Student: Which surface of Lactobacillus 50S ribosomal protein L7 does this nanobody cover?

Target sequence: MHNRKKIINFLGLIQRAGKIVSGTDLVVSSIKTGKVKLVIIASDLSKATRQEIEALAQKKGLPIIDEFSELEISQAIGKTRKVLAVSDLGFSKAIQKKLNEGV

Starting nanobody sequence: QVQLQESGGGLVQAGSSLRLACAATGSLADMNMLGWYRQAPGKQRGMVAIILSDGETRYADSVKGRFTISRDNAKNTVYLQMNSLKPEDTATYYCHAVKLNFDDDDFDIIEYWGQGTQVTVSS

Co-folded model of the target and the binder:
Amino acid sequence: MHNRKKIINFLGLIQRAGKIVSGTDLVVSSIKTGKVKLVIIASDLSKATRQEIEALAQKKGLPIIDEFSELEISQAIGKTRKVLAVSDLGFSKAIQKKLNEGV
Amino acid sequence: QVQLQESGGGLVQAGSSLRLACAATGSLADMNMLGWYRQAPGKQRGMVAIILSDGETRYADSVKGRFTISRDNAKNTVYLQMNSLKPEDTATYYCHAVKLNFDDDDFDIIEYWGQGTQVTVSS
Repeated sequence: MHNRKKIINFLGLIQRAGKIVSGTDLVVSSIKTGKVKLVIIASDLSKATRQEIEALAQKKGLPIIDEFSELEISQAIGKTRKVLAVSDLGFSKAIQKKLNEGV
Repeated sequence: QVQLQESGGGLVQAGSSLRLACAATGSLADMNMLGWYRQAPGKQRGMVAIILSDGETRYADSVKGRFTISRDNAKNTVYLQMNSLKPEDTATYYCHAVKLNFDDDDFDIIEYWGQGTQVTVSS
């Protein structure tokens, strides 16, 4: 809804700021190296891939957002992606706060 | 509430330098992201340079090593130093600011744009 579109637009700004890592393999490696602050997975991601990422994020204590489809994520960053990571703590907190407040 | 006004554009020869300035009526120190964008006729507006609140900067590949973004919070101004200008740098240059407005119960992403200043680089 209103907050949904604001969060999608904000992802585009974060991408331009260089604080988005995208693509399943690169996100997984970035989680392992400790650079990730927030994981975003497509709501229509396959069960197997979803479970792999959730397990890794849980092990590292990372928040996950899964409310957005692959289409919405891809539109936000201008390329086809099912998995994103935010590498900036301030931007990560801003997304989470807006999503929790806007439910 | 915040108004941005660019200055420093003009017509210059290739290889010249220009310094763009963007003055604000509100506090730029409160902005989470400041930047310069440019748009040539018939093209989409594209990022040139960004400076984050922690001082980290980013540049489009086409301008790396030639352009430097900076800010002066005391003068409430963001700058773009443009060296070694090329005809391909010809565009309208826009100042951009982003504020993340955190109220306890509300969050907004507020974007401000300047009106643009023309830079023309002749060969």

Tutor: A mostly helical face, where target Phe10, Leu13, Ala17, Phe91 and Ala94 form a nonpolar patch bordered by Lys6, Arg16, Lys19, Lys97 and Lys98. Numbering runs sequentially along each chain, not by an antibody scheme. All structures and outcomes here are computed predictions, untested by experiment. Each round is compared with the parent sequence, the best design so far.

Student: Binder Leu52 in CDR2 rests against target Lys19, and Asp108 in CDR3 forms salt bridges with target Lys6 and Lys98. Do p.Leu52Arg and p.Asp108Ser together hurt binding?

Tutor: Yes, they hurt predicted binding, and no reliable pose emerges. Arginine may repel Lys19, while serine cannot form salt bridges, but either change could be responsible.

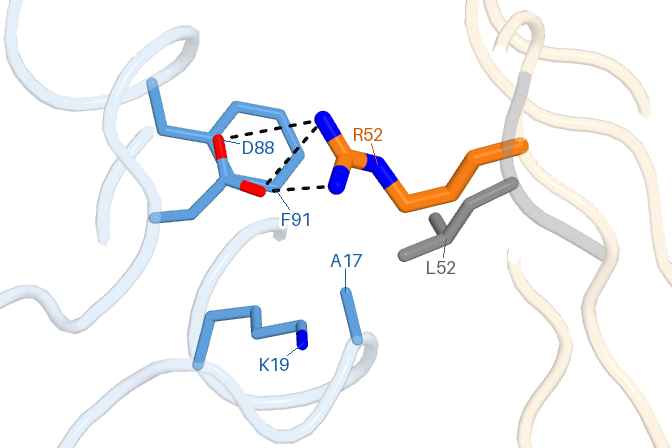
The p.Leu52Arg site near target Lys19 and Phe91, with the old side chain gray, the new one orange and target residues blue. These views use one predicted model apiece and draw its polar contacts as dashes; some don't hold up in repeat predictions, and the text doesn't count them.

Student: Binder Arg58 hydrogen-bonds to the target's Arg16 backbone and touches Ala17 and Gly18. Binder Phe107 contacts target Phe10, Ala94 and Lys98, also bonding to Lys98 through the backbone. Should I expect p.Arg58Ser with p.Phe107Ile to leave binding intact?

Tutor: Expect a change for the worse. The binder's placement becomes uncertain, so the contacts cannot tell us which change matters.

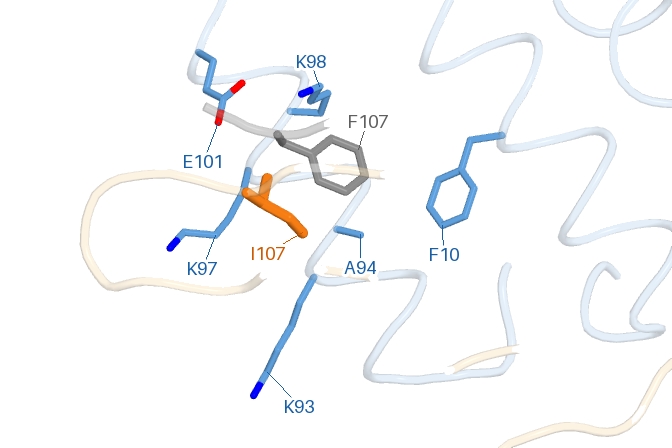
The p.Phe107Ile site with target Phe10, Ala94 and Lys98.

Student: Is p.Phe107Ile alone, replacing that same ring, a poorer binder than the parent sequence?

Tutor: Yes, it is predicted to be poorer, again without a dependable pose. This change is enough to do harm, perhaps because branched isoleucine cannot cover the surface that a flat ring does.

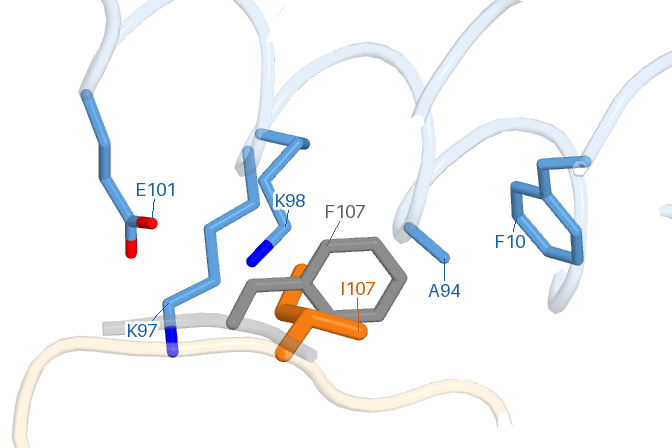
The lone p.Phe107Ile change near target Phe10, Lys97 and Lys98.

Student: Back to binder Arg58, beside target Arg16, Ala17 and Gly18. Does p.Arg58Asn weaken or strengthen the association?

Tutor: It strengthens the predicted association and joins the parent sequence. Asparagine keeps the Arg16 backbone bond and the Ala17 contact. Binder Met33 now reaches target Phe91, and Ile50 reaches target Ala17, though Phe102 leaves target Lys97. Shedding a positive charge while keeping the hydrogen bond probably suits this basic surface.

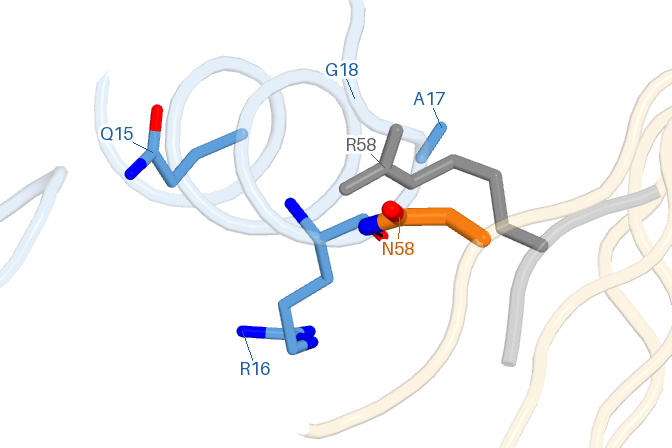
The p.Arg58Asn site with target Arg16, Ala17 and Gly18.

Student: Binder Met33 in CDR1 touches target Leu13, Ala17 and Phe91, while Asp106 now lies near the like-charged target Glu101. Do p.Met33Tyr and p.Asp106His hurt binding?

Tutor: Yes, predicted binding suffers. His106 makes a backbone hydrogen bond with Glu101, but Tyr33 retains only Leu13. The ring may be too bulky there, although the paired changes leave that unproven.

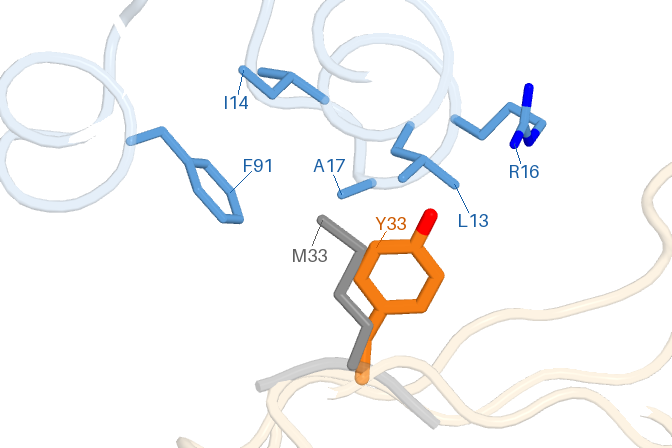
The p.Met33Tyr site with target Leu13, Ala17 and Phe91.

Student: In CDR3, Val98 sits against target Leu13, and Asp103 has a backbone hydrogen bond with target Lys97. Would p.Val98Ser with p.Asp103Gly leave binding intact?

Tutor: No, predicted binding becomes far worse, with no settled pose. Serine may cover Leu13 poorly, glycine may loosen the loop, or both.

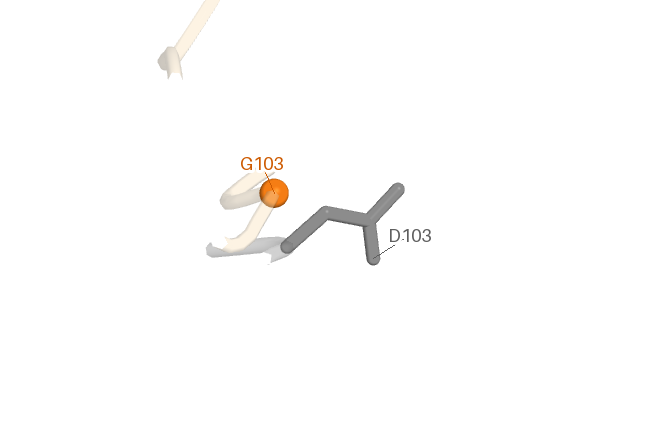
The p.Asp103Gly site, with no target residue close enough to draw.

Student: The parent sequence still has Met33 against target Leu13, Ala17 and Phe91. Is p.Met33Val a poorer binder?

Tutor: No, it is predicted to be better, and it carries forward. Valine keeps Leu13 and Phe91 while releasing Ala17, and binder Phe102 regains target Lys97. A compact nonpolar side chain seems to fit this spot more easily.

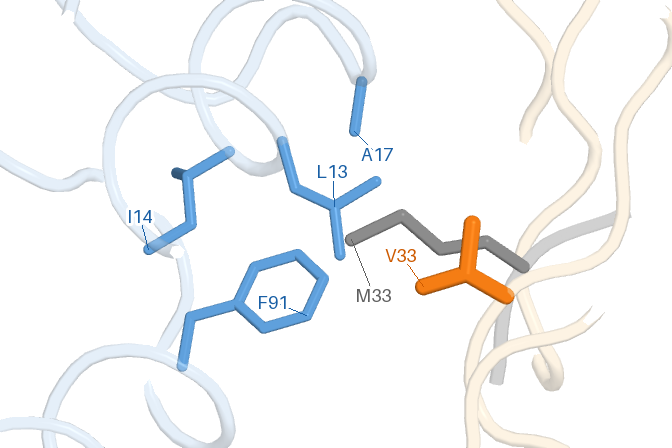
The p.Met33Val site with target Leu13, Ala17 and Phe91.

Student: Binder Glu56 forms a salt bridge with target Lys19, and Leu100 lies against target Phe10 and Phe91. Do p.Glu56Asp and p.Leu100Trp weaken or strengthen the association?

Tutor: They strengthen it in the model, and both are kept. Asp56 preserves the bridge, while Trp100 holds both rings and adds target Ala94. Binder Phe102 shifts from target Lys97 to Lys93, and Asp108 regains its bridge to target Lys98. Broader nonpolar coverage is a plausible reason, but neither change is tested alone.

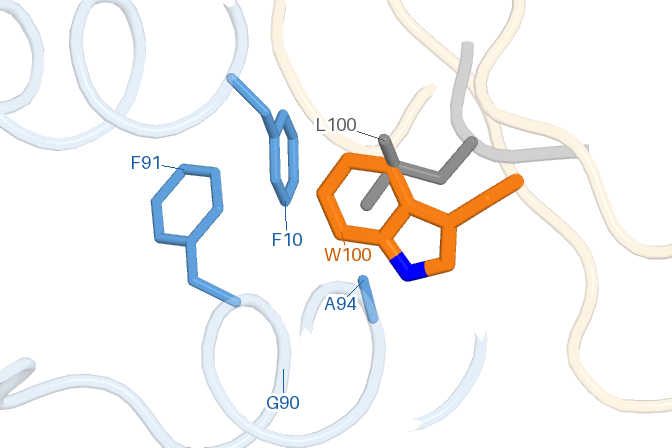
The p.Leu100Trp site with target Phe10, Phe91 and Ala94.

Student: Binder Ile109 touches target Phe10 and has a backbone hydrogen bond with target Lys6. Does p.Ile109Val hurt binding?

Tutor: Yes, predicted binding falls sharply. Valine still meets Phe10, but the Lys6 bond disappears. Losing a methyl group may shift the loop, though the contacts hardly explain so large an effect.

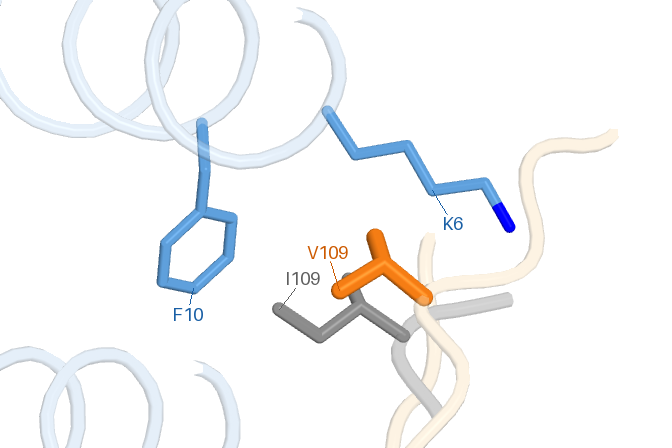
The p.Ile109Val site with target Lys6 and Phe10.

Student: Binder Asn58 bonds to the target's Arg16 backbone and touches Ala17, while Phe102 contacts target Lys93 and Ala94. Should p.Asn58Trp with p.Phe102Leu leave binding intact?

Tutor: Expect it to become much worse, with no trustworthy pose. Tryptophan could crowd the target backbone and disrupt the hydrogen bond, but Leu102 may contribute too.

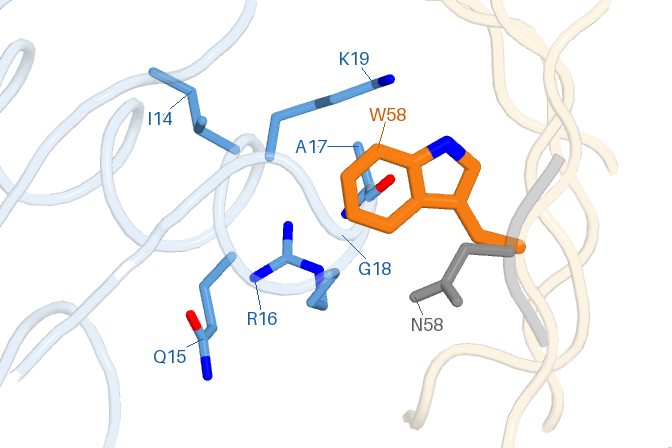
The p.Asn58Trp variant laid onto the earlier design's pose, beside target Arg16, Ala17 and Gly18.

Student: Binder Asp56 has that salt bridge with target Lys19. Is p.Asp56Gly a poorer binder?

Tutor: No, it is predicted to be about equivalent, so the parent sequence stays. Glycine makes no lasting target contact, suggesting that the bridge adds little, perhaps because water competes for both charges.

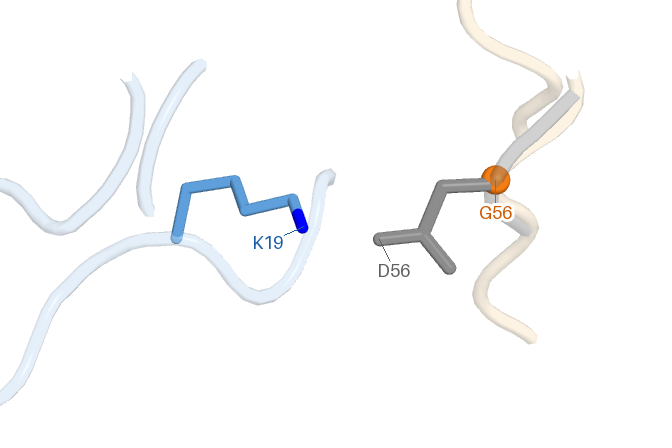
The p.Asp56Gly site with target Lys19.

Student: Binder Lys99 has no consistent target contact, and Phe102 still meets target Lys93 and Ala94. Do p.Lys99Tyr and p.Phe102Val weaken or strengthen the association?

Tutor: They strengthen the modelled association, and both enter the parent sequence. Tyr99 has no regular partner either. Val102 keeps Lys93, releases Ala94 and gains a backbone hydrogen bond with target Lys97, while binder Phe107 loses one with target Glu101. A reseated loop or reduced positive charge might help, but the credit cannot be divided.

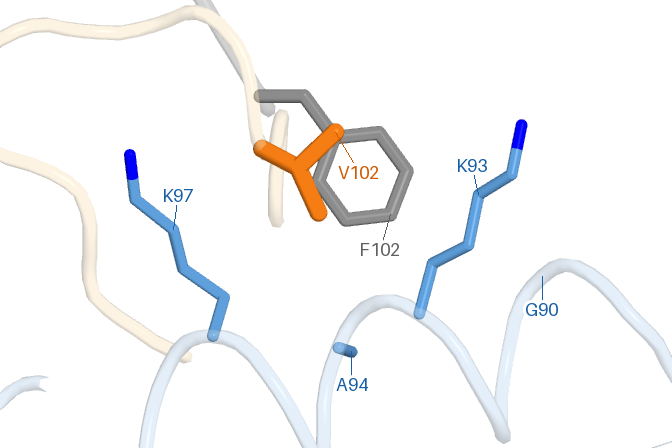
The p.Phe102Val site with target Lys93, Ala94 and Lys97.

Student: Binder Leu52 now touches target Lys19 and Phe91, and Asp56 still pairs with Lys19. Do p.Leu52Gly and p.Asp56Thr hurt binding?

Tutor: Yes, the predicted loss is large. Gly52 loses both contacts, although Thr56 touches and hydrogen-bonds to Lys19, and binder Asp54 picks up a salt bridge with it. Since position 56 tolerates glycine, the missing leucine is the likelier cause.

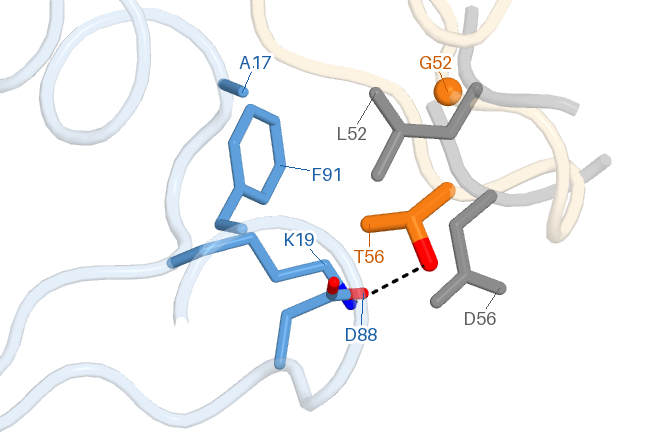
The p.Leu52Gly and p.Asp56Thr sites with target Lys19 and Phe91.

Student: Take that same Leu52, along with binder Asp108 and its bridges to target Lys6 and Lys98. Would p.Leu52Phe with p.Asp108Ser leave binding intact?

Tutor: No, predicted binding is far worse, and the pose is unresolved. Both pairs containing Ser108 fare badly, which suggests the acid matters, but both also replace Leu52.

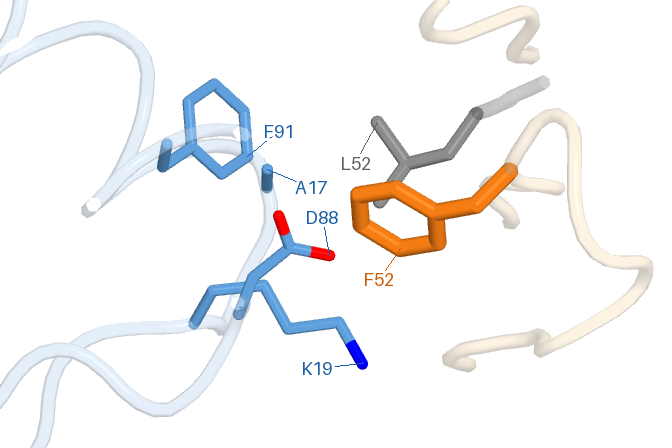
The p.Leu52Phe site with target Lys19 and Phe91.

Student: Binder Asn58 still meets target Arg16 and Ala17, and Phe107 now lies against target Ala94, Lys97, Lys98 and Glu101. Is p.Asn58Phe with p.Phe107Val a poorer binder?

Tutor: Yes, much poorer by prediction, with no convincing placement. Valine probably shares isoleucine's shortcoming at 107, and phenylalanine at 58 cannot offer a side-chain hydrogen bond. Their separate effects are unknown.

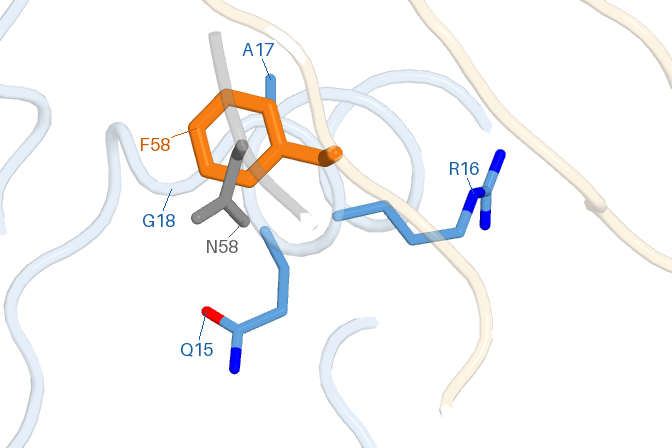
The p.Asn58Phe site with target Arg16, Ala17 and Gly18.

Student: Binder Ile50 rests on target Arg16 and Ala17. Does p.Ile50Leu weaken or strengthen the association?

Tutor: Neither, according to the prediction, so Ile50 stays. Leucine makes the same contacts, suggesting that this spot accepts either shape of similarly sized hydrocarbon.

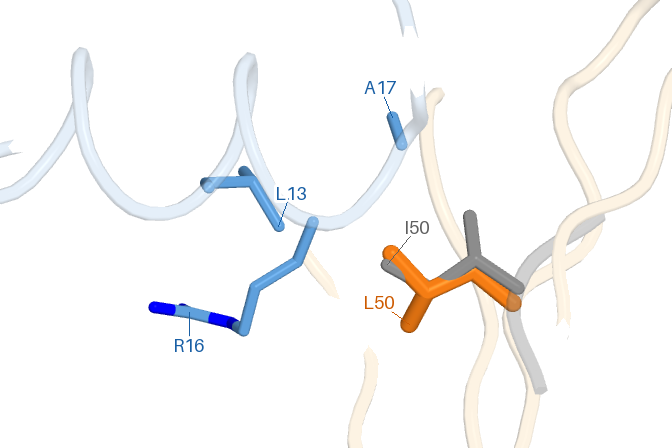
The p.Ile50Leu site with target Arg16 and Ala17.

Student: Binder Asp54 sits near the like-charged target Asp88, and Asp105 has no stable target contact. Do p.Asp54Ser and p.Asp105Pro hurt binding?

Tutor: No, predicted binding is essentially unchanged, and neither is kept. Neither new residue engages the target consistently, so the repulsion from Asp88 is probably mild.

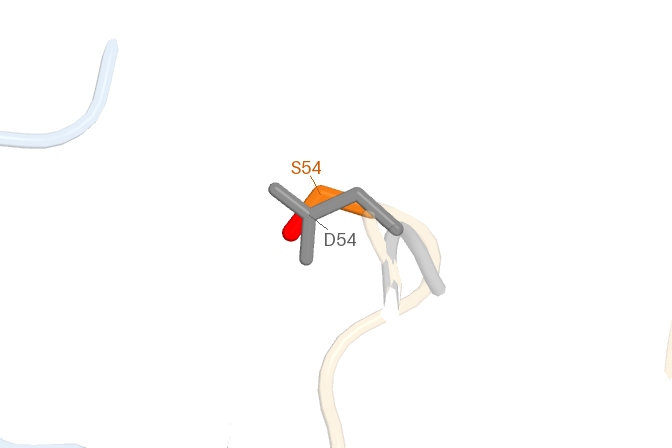
The p.Asp54Ser site, with no target residue near enough to draw.

Student: Which design comes out best overall?

Tutor: The one carrying p.Met33Val, p.Glu56Asp, p.Arg58Asn, p.Lys99Tyr, p.Leu100Trp and p.Phe102Val. It is predicted to bind far better than the start, with a confidently modelled interface.

Its sequence is: QVQLQESGGGLVQAGSSLRLACAATGSLADMNVLGWYRQAPGKQRGMVAIILSDGDTNYADSVKGRFTISRDNAKNTVYLQMNSLKPEDTATYYCHAVYWNVDDDDFDIIEYWGQGTQVTVSS

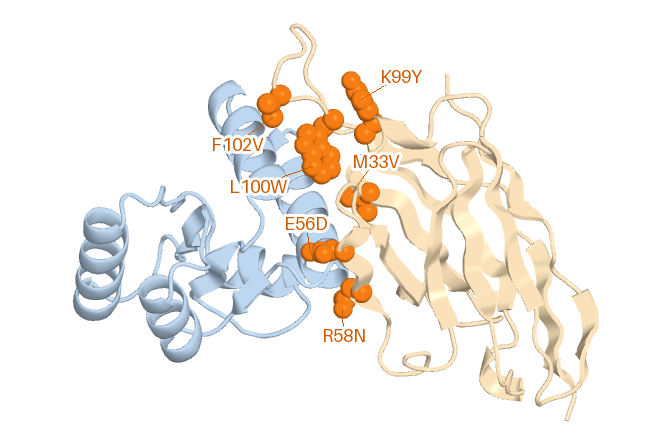
The final complex, with the target pale blue, the binder pale orange and side chains that differ from the start as orange spheres.

Student: So what does this target want from a binder?

Tutor: The predictions favor well-fitted nonpolar coverage of its helices: compact Val33 against target Leu13 and Phe91, Ile109 against target Phe10, and the ring of Phe107 along target Ala94 to Glu101. At binder 58 they favor a small, neutral amide bonding to the target's Arg16 backbone. Isoleucine or leucine serves at binder 50, and framework Tyr37, never varied, also engages target Arg16.

Evidence from paired changes is less certain, but supports binder Leu52, Val98, Trp100 and Val102, plus an acid at 108 facing target Lys6 and Lys98. Binder positions 54, 56 and 105 appear tolerant. The predictions argue against shortening Ile109 or replacing Phe107 with a branched side chain and, more tentatively, against bulky rings at binder 33 or 58.